Client: The binder covers a stretch of beta strands on a YlxP-like protein from Thermoactinomycetaceae, along with a neighbouring loop and the edge of a helix.

The target sequence is: MHIGLLDCRCLLPGATSLKDKRRAVKSGLSRIRHRLNLSVAEVGAQDNRRWAELAVAGVGSDRRIVEKELQEAMRLLESVHDLEIVDAEISFL

The starting antibody Fv is: VH: QVQLVQSGAEVKKPGASVKVSCKGSGYTFTQDDMHWVRQAPGQRLEWIGEIDPESGETKYNQKFKGRVTLTVDISASTAYMELSSLRSEDTAVYYCARLIPDSAGIQMIWGQGTLVTVSS VL: DVVMTQSPLSLPVTPGEPASISCRSSQSGHYVISKRGLNWYLQKPGQSPQLLIYGASNRASGVPDRFSGSGSGTDFTLKISRVEAEDVGVYYCMQASKRPYTFGQGTKVEIK

Predicted complex (target, then binder):
């Protein structure tokens, strides 16, 4: 059993309000939830209009498959307009 | 126009505390996160931490664990850094800095610095 | 913590000559520091650090075009095409990608 964690720190350079930031973040989280069997949440900087701290977790029997799914989650986040990953780390518990 | 103006030099004894102020003008103070950096003689520049002026949320460099407190006074457009339990190694110039992200990168624009001297 | 390593640490130059400063980051895990957070500063004698380059390659406002930055991954370079007397001081690279944010040791550029 492998449990993988993706920690991301994301920038929203064009956000002019907290509402704009939250819309972009919700879009990213929604894309992950709909396309991948992963758990995802905003875990920090919730009241900052320019930054979001996101976490994605997966579980499986094959570490390489879990890692591949977390990498796909990163690509889905990067597809969101005006949301950019500045720091990302995949780790296993 | 856009300025970060810091409080004046301080001389302190070991074990004391210091509180450095940084007044922002020429921009909306809550728009950008405020960062603090120090420069000691013969040492690398060190990031101390950051504060989101709107929410008050802080992040600290673990090196300063328990000794640093960052605060803001929004009505005065002023950020503060308090460093306690001062040691001679804390002698440095302390800078506030605005962190300004855009689509090309992340700029950090600094104030003039505040010399803090810790000596017996 | 991400360690930023500059070379050389001391760089005497003749006015009009080119100069080149290297900055290398330590790497761990699946993510290299983002070049978006890679900045270069010049600290002239008696002054605060001033931003020259941000995002690895973008000149800050008012910075002469003789300054250029390049690089990605773990290796970054600042170049000065023709050093002028006003360019003396200490140059720092900095990463603002992964907390804690970290700086290189500095490169002292002097006119010889």

Consultant: All structures here are computed, and each effect reflects how a model rates the interface, with nothing measured. Numbering runs sequentially along each chain. Binder residues are marked heavy or light, and all others are the target's.

Client: The first step is heavy P101V + light I33P. The heavy proline rests against L11 and R50, with a backbone hydrogen bond to R50, while the light isoleucine has no lasting contact. What happens?

Consultant: Predicted binding is improved, and both substitutions carry forward. Heavy V101 lies against L11 and P13, while light P33 has no steady partner. R50 trades its salt bridge with heavy D32 for bridges with heavy D33 and D52. That rearrangement may help, though neither substitution is tested alone.

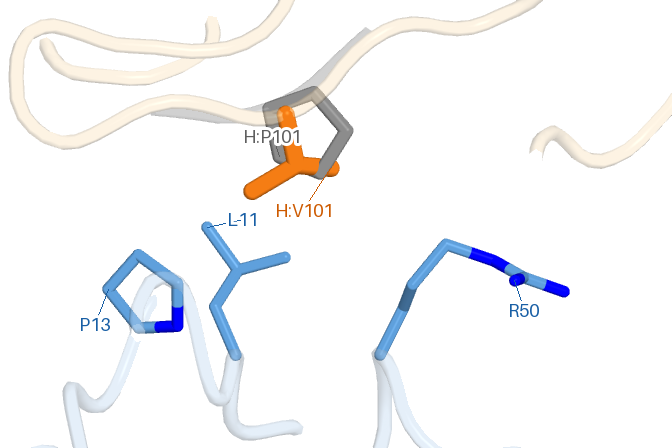
Heavy P101V is shown with L11, P13 and R50, the old side chain gray, the new one orange and target residues blue. In every panel, a dashed line is a polar contact in that particular model; the discussion ignores those that don't recur across predictions.

Client: What about light H30A + S34D? The histidine hydrogen-bonds to E67, and the serine sits against V86.

Consultant: Computed binding goes down sharply, and no reliable bound arrangement emerges. The alanine cannot keep the side-chain bond, and an aspartate probably sits poorly beside nonpolar V86.

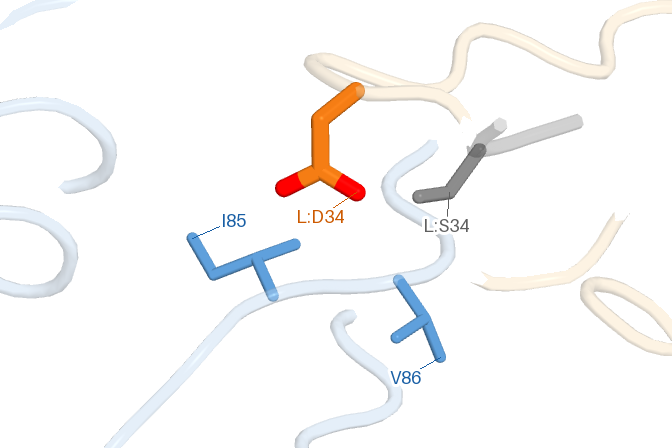
Light S34D is overlaid on the earlier pose beside I85 and V86.

Client: And light A96E + K98E? The alanine grazes R9 and W51, while the lysine forms salt bridges with D87 and E89.

Consultant: The pair is predicted to be very harmful. The binder's placement is uncertain, but reversing the lysine's charge would plausibly repel both target acids.

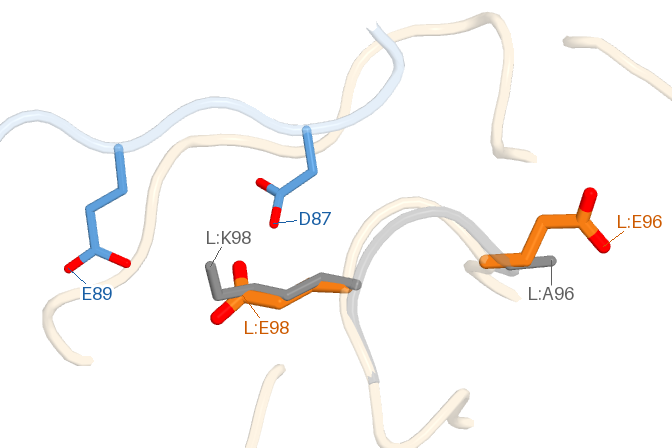
Light A96E + K98E is placed on the earlier pose near D87 and E89.

Client: Light S97 touches V86 and makes a backbone hydrogen bond to R9. What does light S97A do?

Consultant: Predicted binding is essentially unchanged, so the best design so far keeps serine. The alanine only brushes R9, V86 and D87, which suggests the hydroxyl contributes little.

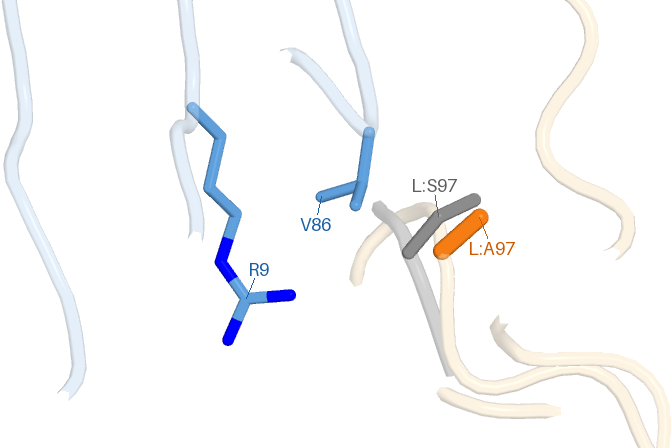
Light S97A appears with R9 and V86.

Client: How about light H30K + S97W, replacing that same serine and the histidine bonded to E67?

Consultant: Predicted binding is far weaker, with no dependable contacts to inspect. Lysine could in principle pair with E67, so I suspect the bulky tryptophan, without being able to separate them.

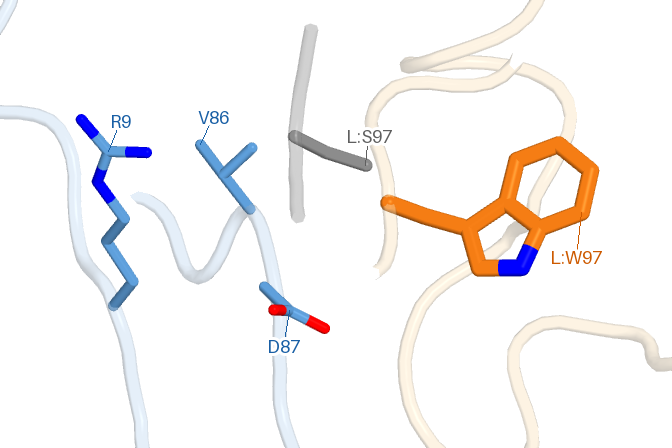
Light S97W is drawn among R9, V86 and D87.

Client: Next is light P33E + S34F + Y101F. The proline has no stable contact, the serine meets V86, and the tyrosine leans on R9 and hydrogen-bonds to it.

Consultant: These are predicted to weaken binding greatly, leaving the complex poorly defined. Crowding near V86 and losing the tyrosine's hydroxyl are both plausible causes.

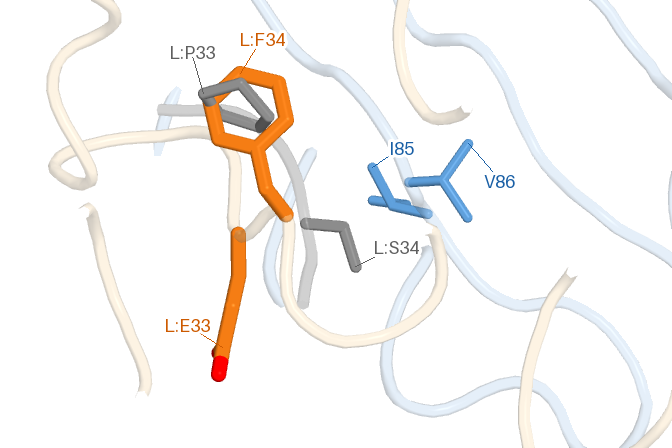
Light P33E + S34F is superimposed on the earlier pose by I85 and V86.

Client: What of light S34D + R36Q? Both old residues touch V86, and the arginine also forms a salt bridge with E84.

Consultant: Predicted binding is much reduced, and no trustworthy structure results. Removing a positive charge while adding a negative one probably suits this acidic stretch badly.

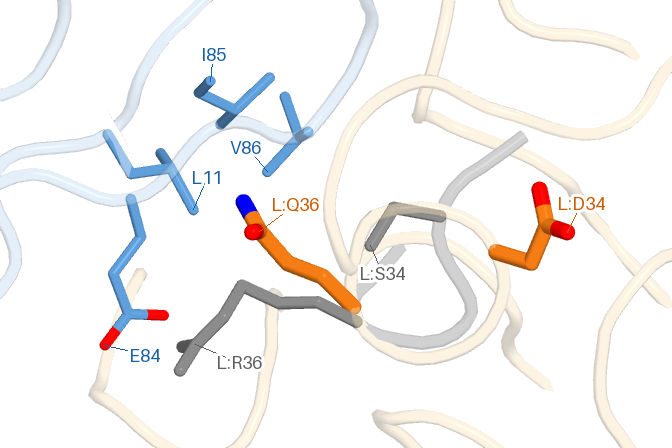
Light S34D + R36Q is set on the earlier pose with L11, E84, I85 and V86.

Client: Consider heavy D52E + light Y31F. The aspartate hydrogen-bonds to N48 and pairs with R50, while the tyrosine just reaches A88.

Consultant: Computed binding goes down. Light F31 nestles against M74 and the strand from I85 to A88, and heavy E52 still bonds to N48, but R50 loses its salt bridges to heavy positions 33 and 52. The longer acid may disturb that network more than the new packing repays.

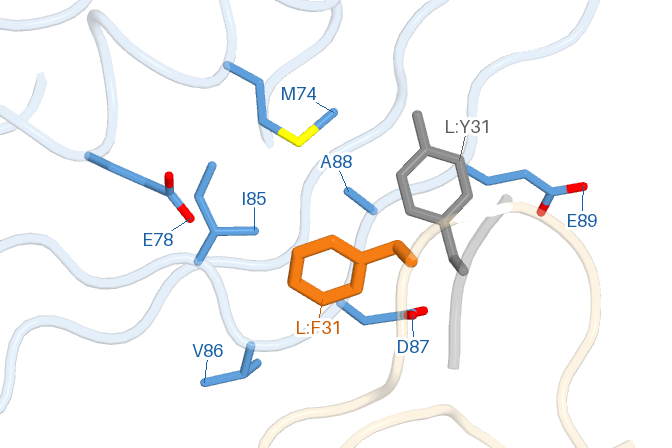
Light Y31F is shown with M74, E78 and I85 through E89.

Client: And heavy D52L + V101Y? That aspartate holds N48 and R50, and the valine contacts L11 and P13.

Consultant: The combination is predicted to be strongly harmful, and its geometry is unresolved. Leucine cannot supply the aspartate's polar bonds, and tyrosine may be too large for the valine's place.

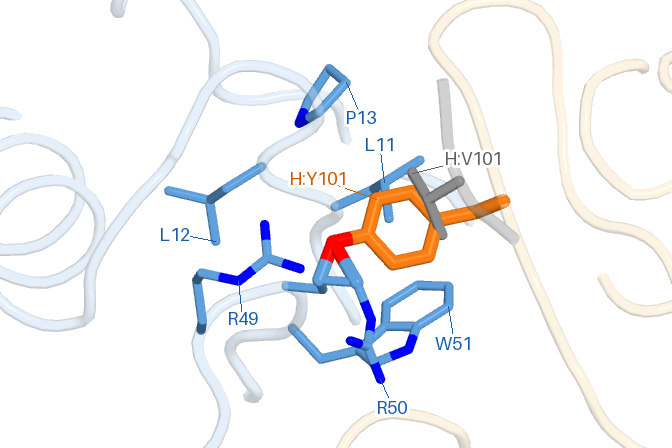
Heavy V101Y appears with L11 through P13 and R49 through W51.

Client: What about heavy D52N + light S34E + light S97T? The aspartate engages N48 and R50, both serines touch V86, and light S97 also bonds to R9.

Consultant: Predicted binding is much weaker, with no convincing placement. Asparagine lacks the charge to pair with R50, and an acid beside V86 is again suspect.

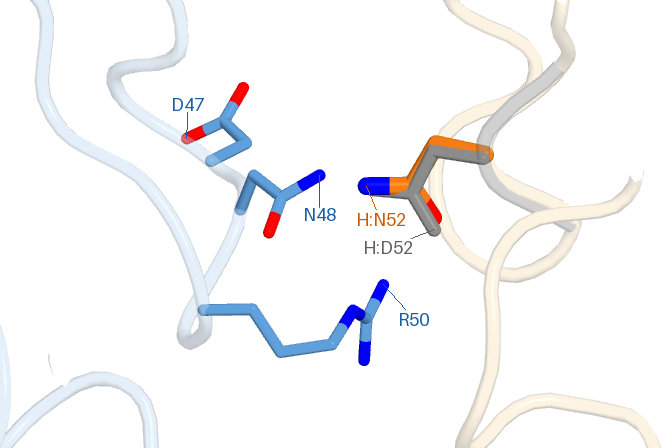
Heavy D52N is overlaid on the earlier pose near D47, N48 and R50.

Client: Then comes heavy T30V + heavy E50N + light Y31R. The old residues only skim R50, R9 and A88, respectively.

Consultant: Computed binding goes down steeply, and the binder has no well-defined position. Those faint contacts don't explain so large a loss.

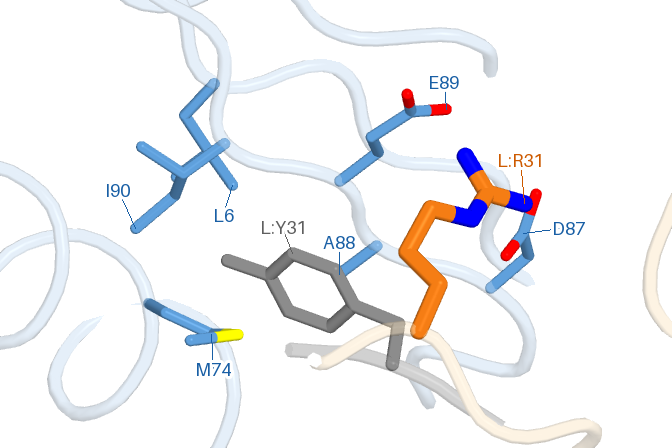
Light Y31R is placed on the earlier pose with L6, M74 and D87 through I90.

Client: How does heavy D32Y + heavy D33N + light R36Y fare? Heavy D32 grazes R50, heavy D33 bonds to N48 and R50, and light R36 pairs with E84 while resting on V86.

Consultant: It is predicted to weaken binding severely. New contacts cannot be assigned, but giving up two salt bridges is a likely cost.

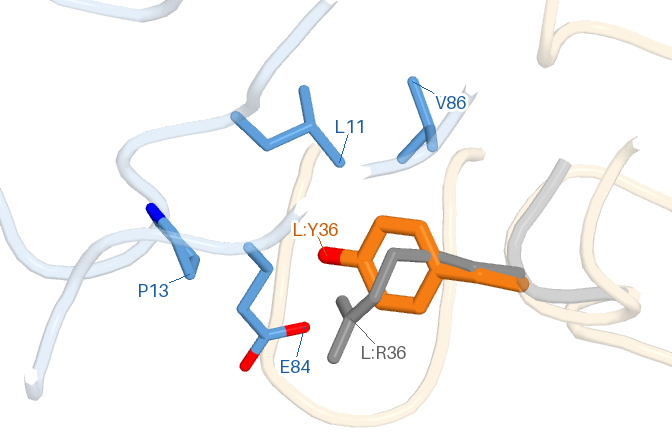
Light R36Y is set on the earlier pose beside L11, P13, E84 and V86.

Client: And light Y31R + R99H? The tyrosine brushes A88. The arginine forms a salt bridge with E53 but lies close to R9, another positive charge.

Consultant: Predicted binding is stronger, and both join the best design so far. Light R31 takes over the D87 salt bridge from light K98, while light H99 lies against R9 and hydrogen-bonds to it. Heavy K59 pairs with E53, and light V32 gains a backbone bond with A88. Better charge matching probably helps. Light Y31R also appears in the earlier triple substitution, so its effect there cannot be read apart from its companions.

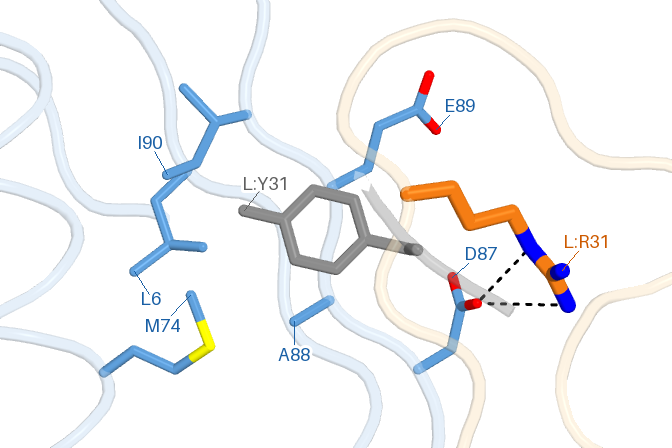
Light Y31R is drawn with L6, M74 and D87 through I90.

Client: What about heavy D32W + light Y101L? The aspartate hardly meets R50, while the tyrosine both touches and hydrogen-bonds to R9.

Consultant: Predicted binding is greatly reduced, without a credible complex. Both steps that remove this tyrosine fare badly, suggesting its hold on R9 matters, though neither isolates it.

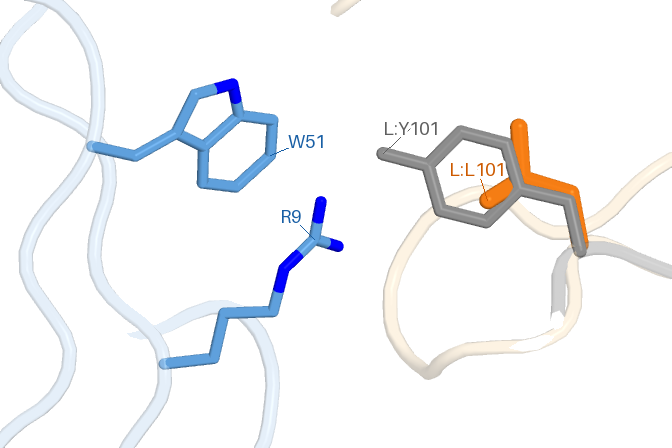
Light Y101L is shown beside R9 and W51.

Client: Heavy D102 makes only glancing contact with P13. What does heavy D102S do?

Consultant: It is predicted to be helpful and is kept. The serine itself only grazes L11 and P13, but heavy V101 now reaches W51, and heavy S103 settles against P13. A small neutral residue may let the loop fit this nonpolar patch more closely.

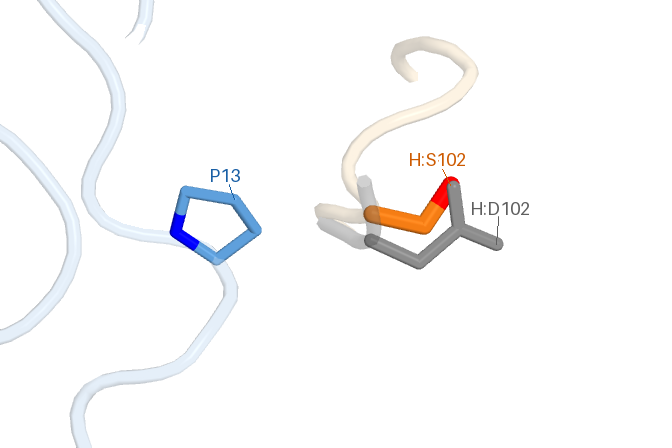
Heavy D102S appears next to P13.

Client: And heavy D33G + S103R? The aspartate hydrogen-bonds to N48 and W51 and pairs with R50, and the serine rests on P13.

Consultant: Predicted binding is weaker. Heavy R103 keeps the P13 contact, bonds to the H81 backbone and pairs with E84. However, heavy G33 holds nothing steadily, and heavy D52 also loses its bridge to R50. Those losses seem to outweigh the gains.

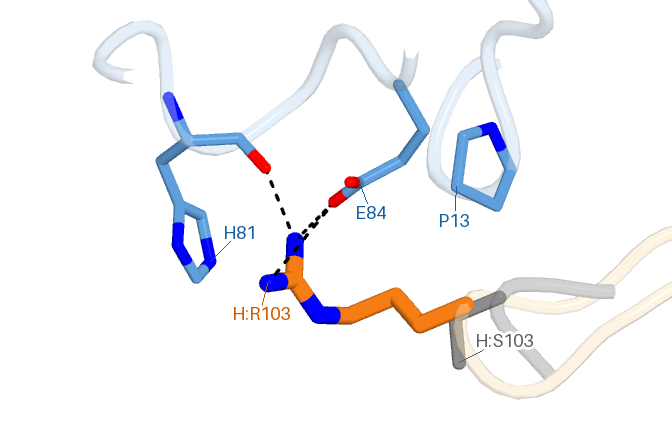
Heavy S103R is drawn with P13, H81 and E84.

Client: How about heavy V101L + light R31L? The valine touches L11, P13 and W51, and the arginine pairs with D87.

Consultant: Computed binding goes far down. Heavy L101 contacts R50 and W51 but leaves L11 and P13, and heavy S103 loses P13 too. Light L31 meets M74 and A88 but forfeits the salt bridge. Either the poorer fit or the missing charge could be responsible.

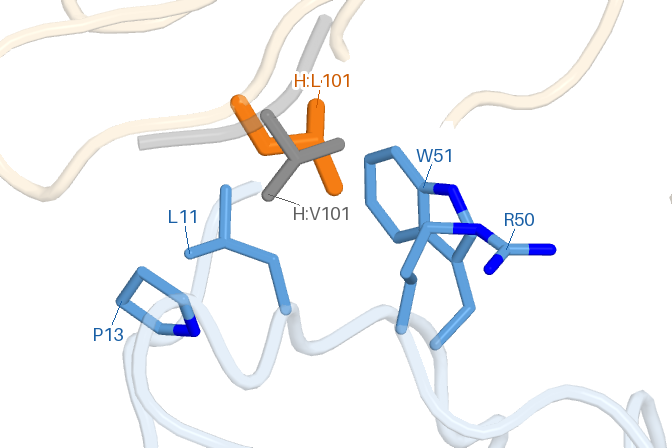
Heavy V101L is shown among L11, P13, R50 and W51.

Client: What of light H30L + A96G + S97G? The histidine hydrogen-bonds to E67, touches I90 and shares a backbone bond with it. The other two make backbone hydrogen bonds to R9.

Consultant: Together they are predicted to strengthen binding, and all three are kept. Light L30 lies against E67 and I90, the backbone bonds to I90 and R9 persist, and light S34 and R36 gain hydrogen bonds to the I85 backbone. The glycines may let the light chain settle closer, although the credit cannot be divided.

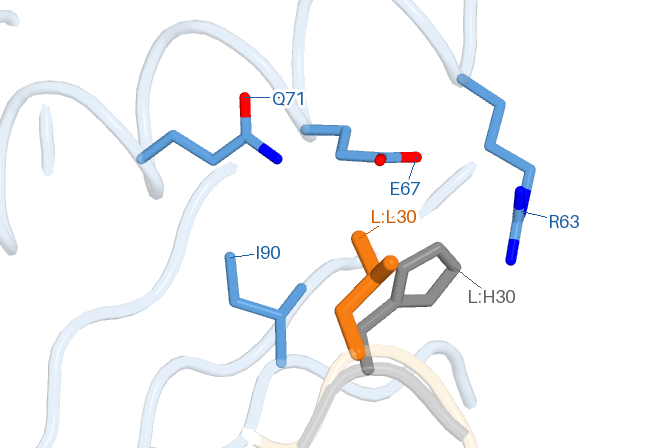
Light H30L appears with R63, E67, Q71 and I90.

Client: Which design comes out best overall?

Consultant: The one carrying heavy P101V + D102S and light H30L + Y31R + I33P + A96G + S97G + R99H. Its predicted binding is far stronger than the starting design's, and its interface is modelled with confidence.

Its sequence is: VH: QVQLVQSGAEVKKPGASVKVSCKGSGYTFTQDDMHWVRQAPGQRLEWIGEIDPESGETKYNQKFKGRVTLTVDISASTAYMELSSLRSEDTAVYYCARLIVSSAGIQMIWGQGTLVTVSS VL: DVVMTQSPLSLPVTPGEPASISCRSSQSGLRVPSKRGLNWYLQKPGQSPQLLIYGASNRASGVPDRFSGSGSGTDFTLKISRVEAEDVGVYYCMQGGKHPYTFGQGTKVEIK

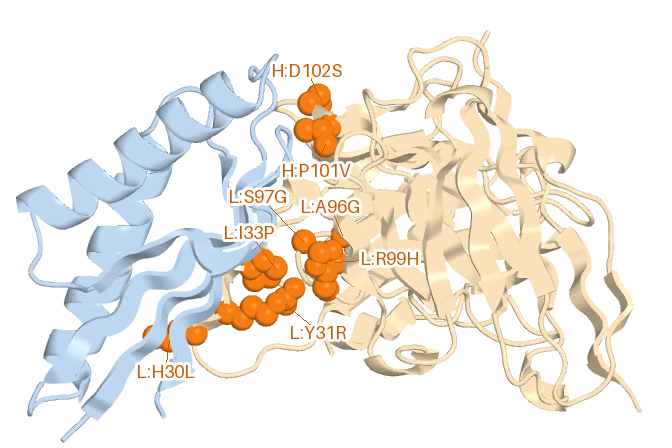
The whole complex shows the target in pale blue, the binder in pale orange and side chains that differ from the start as orange spheres.

Client: So what does this target want from a binder?

Consultant: Along the strand from E84 to I90, the predictions favor positive side chains facing the acids: light R36 for E84, light R31 for D87 and light K98 for E89. Light L30, V32 and S34 add backbone bonds, with the small neutral serine beside V86. Around R9, they favor light H99 and Y101 as hydrogen-bonding partners, and very small residues at light 96 and 97.

On the heavy chain, they favor aspartates at 33 and 52 for the loop bearing N48 and R50, with heavy E54 facing R49. The patch of L11, P13 and W51 suits compact heavy V101, supported by nonpolar heavy L99 and I106, with neutral heavy S102 alongside.

The predictions argue against acids at light 34 or 98, bulk at light 97 or heavy 101, and trading the R50 salt bridges for contacts elsewhere. These cautions rest on combined substitutions, so each position's share remains an inference.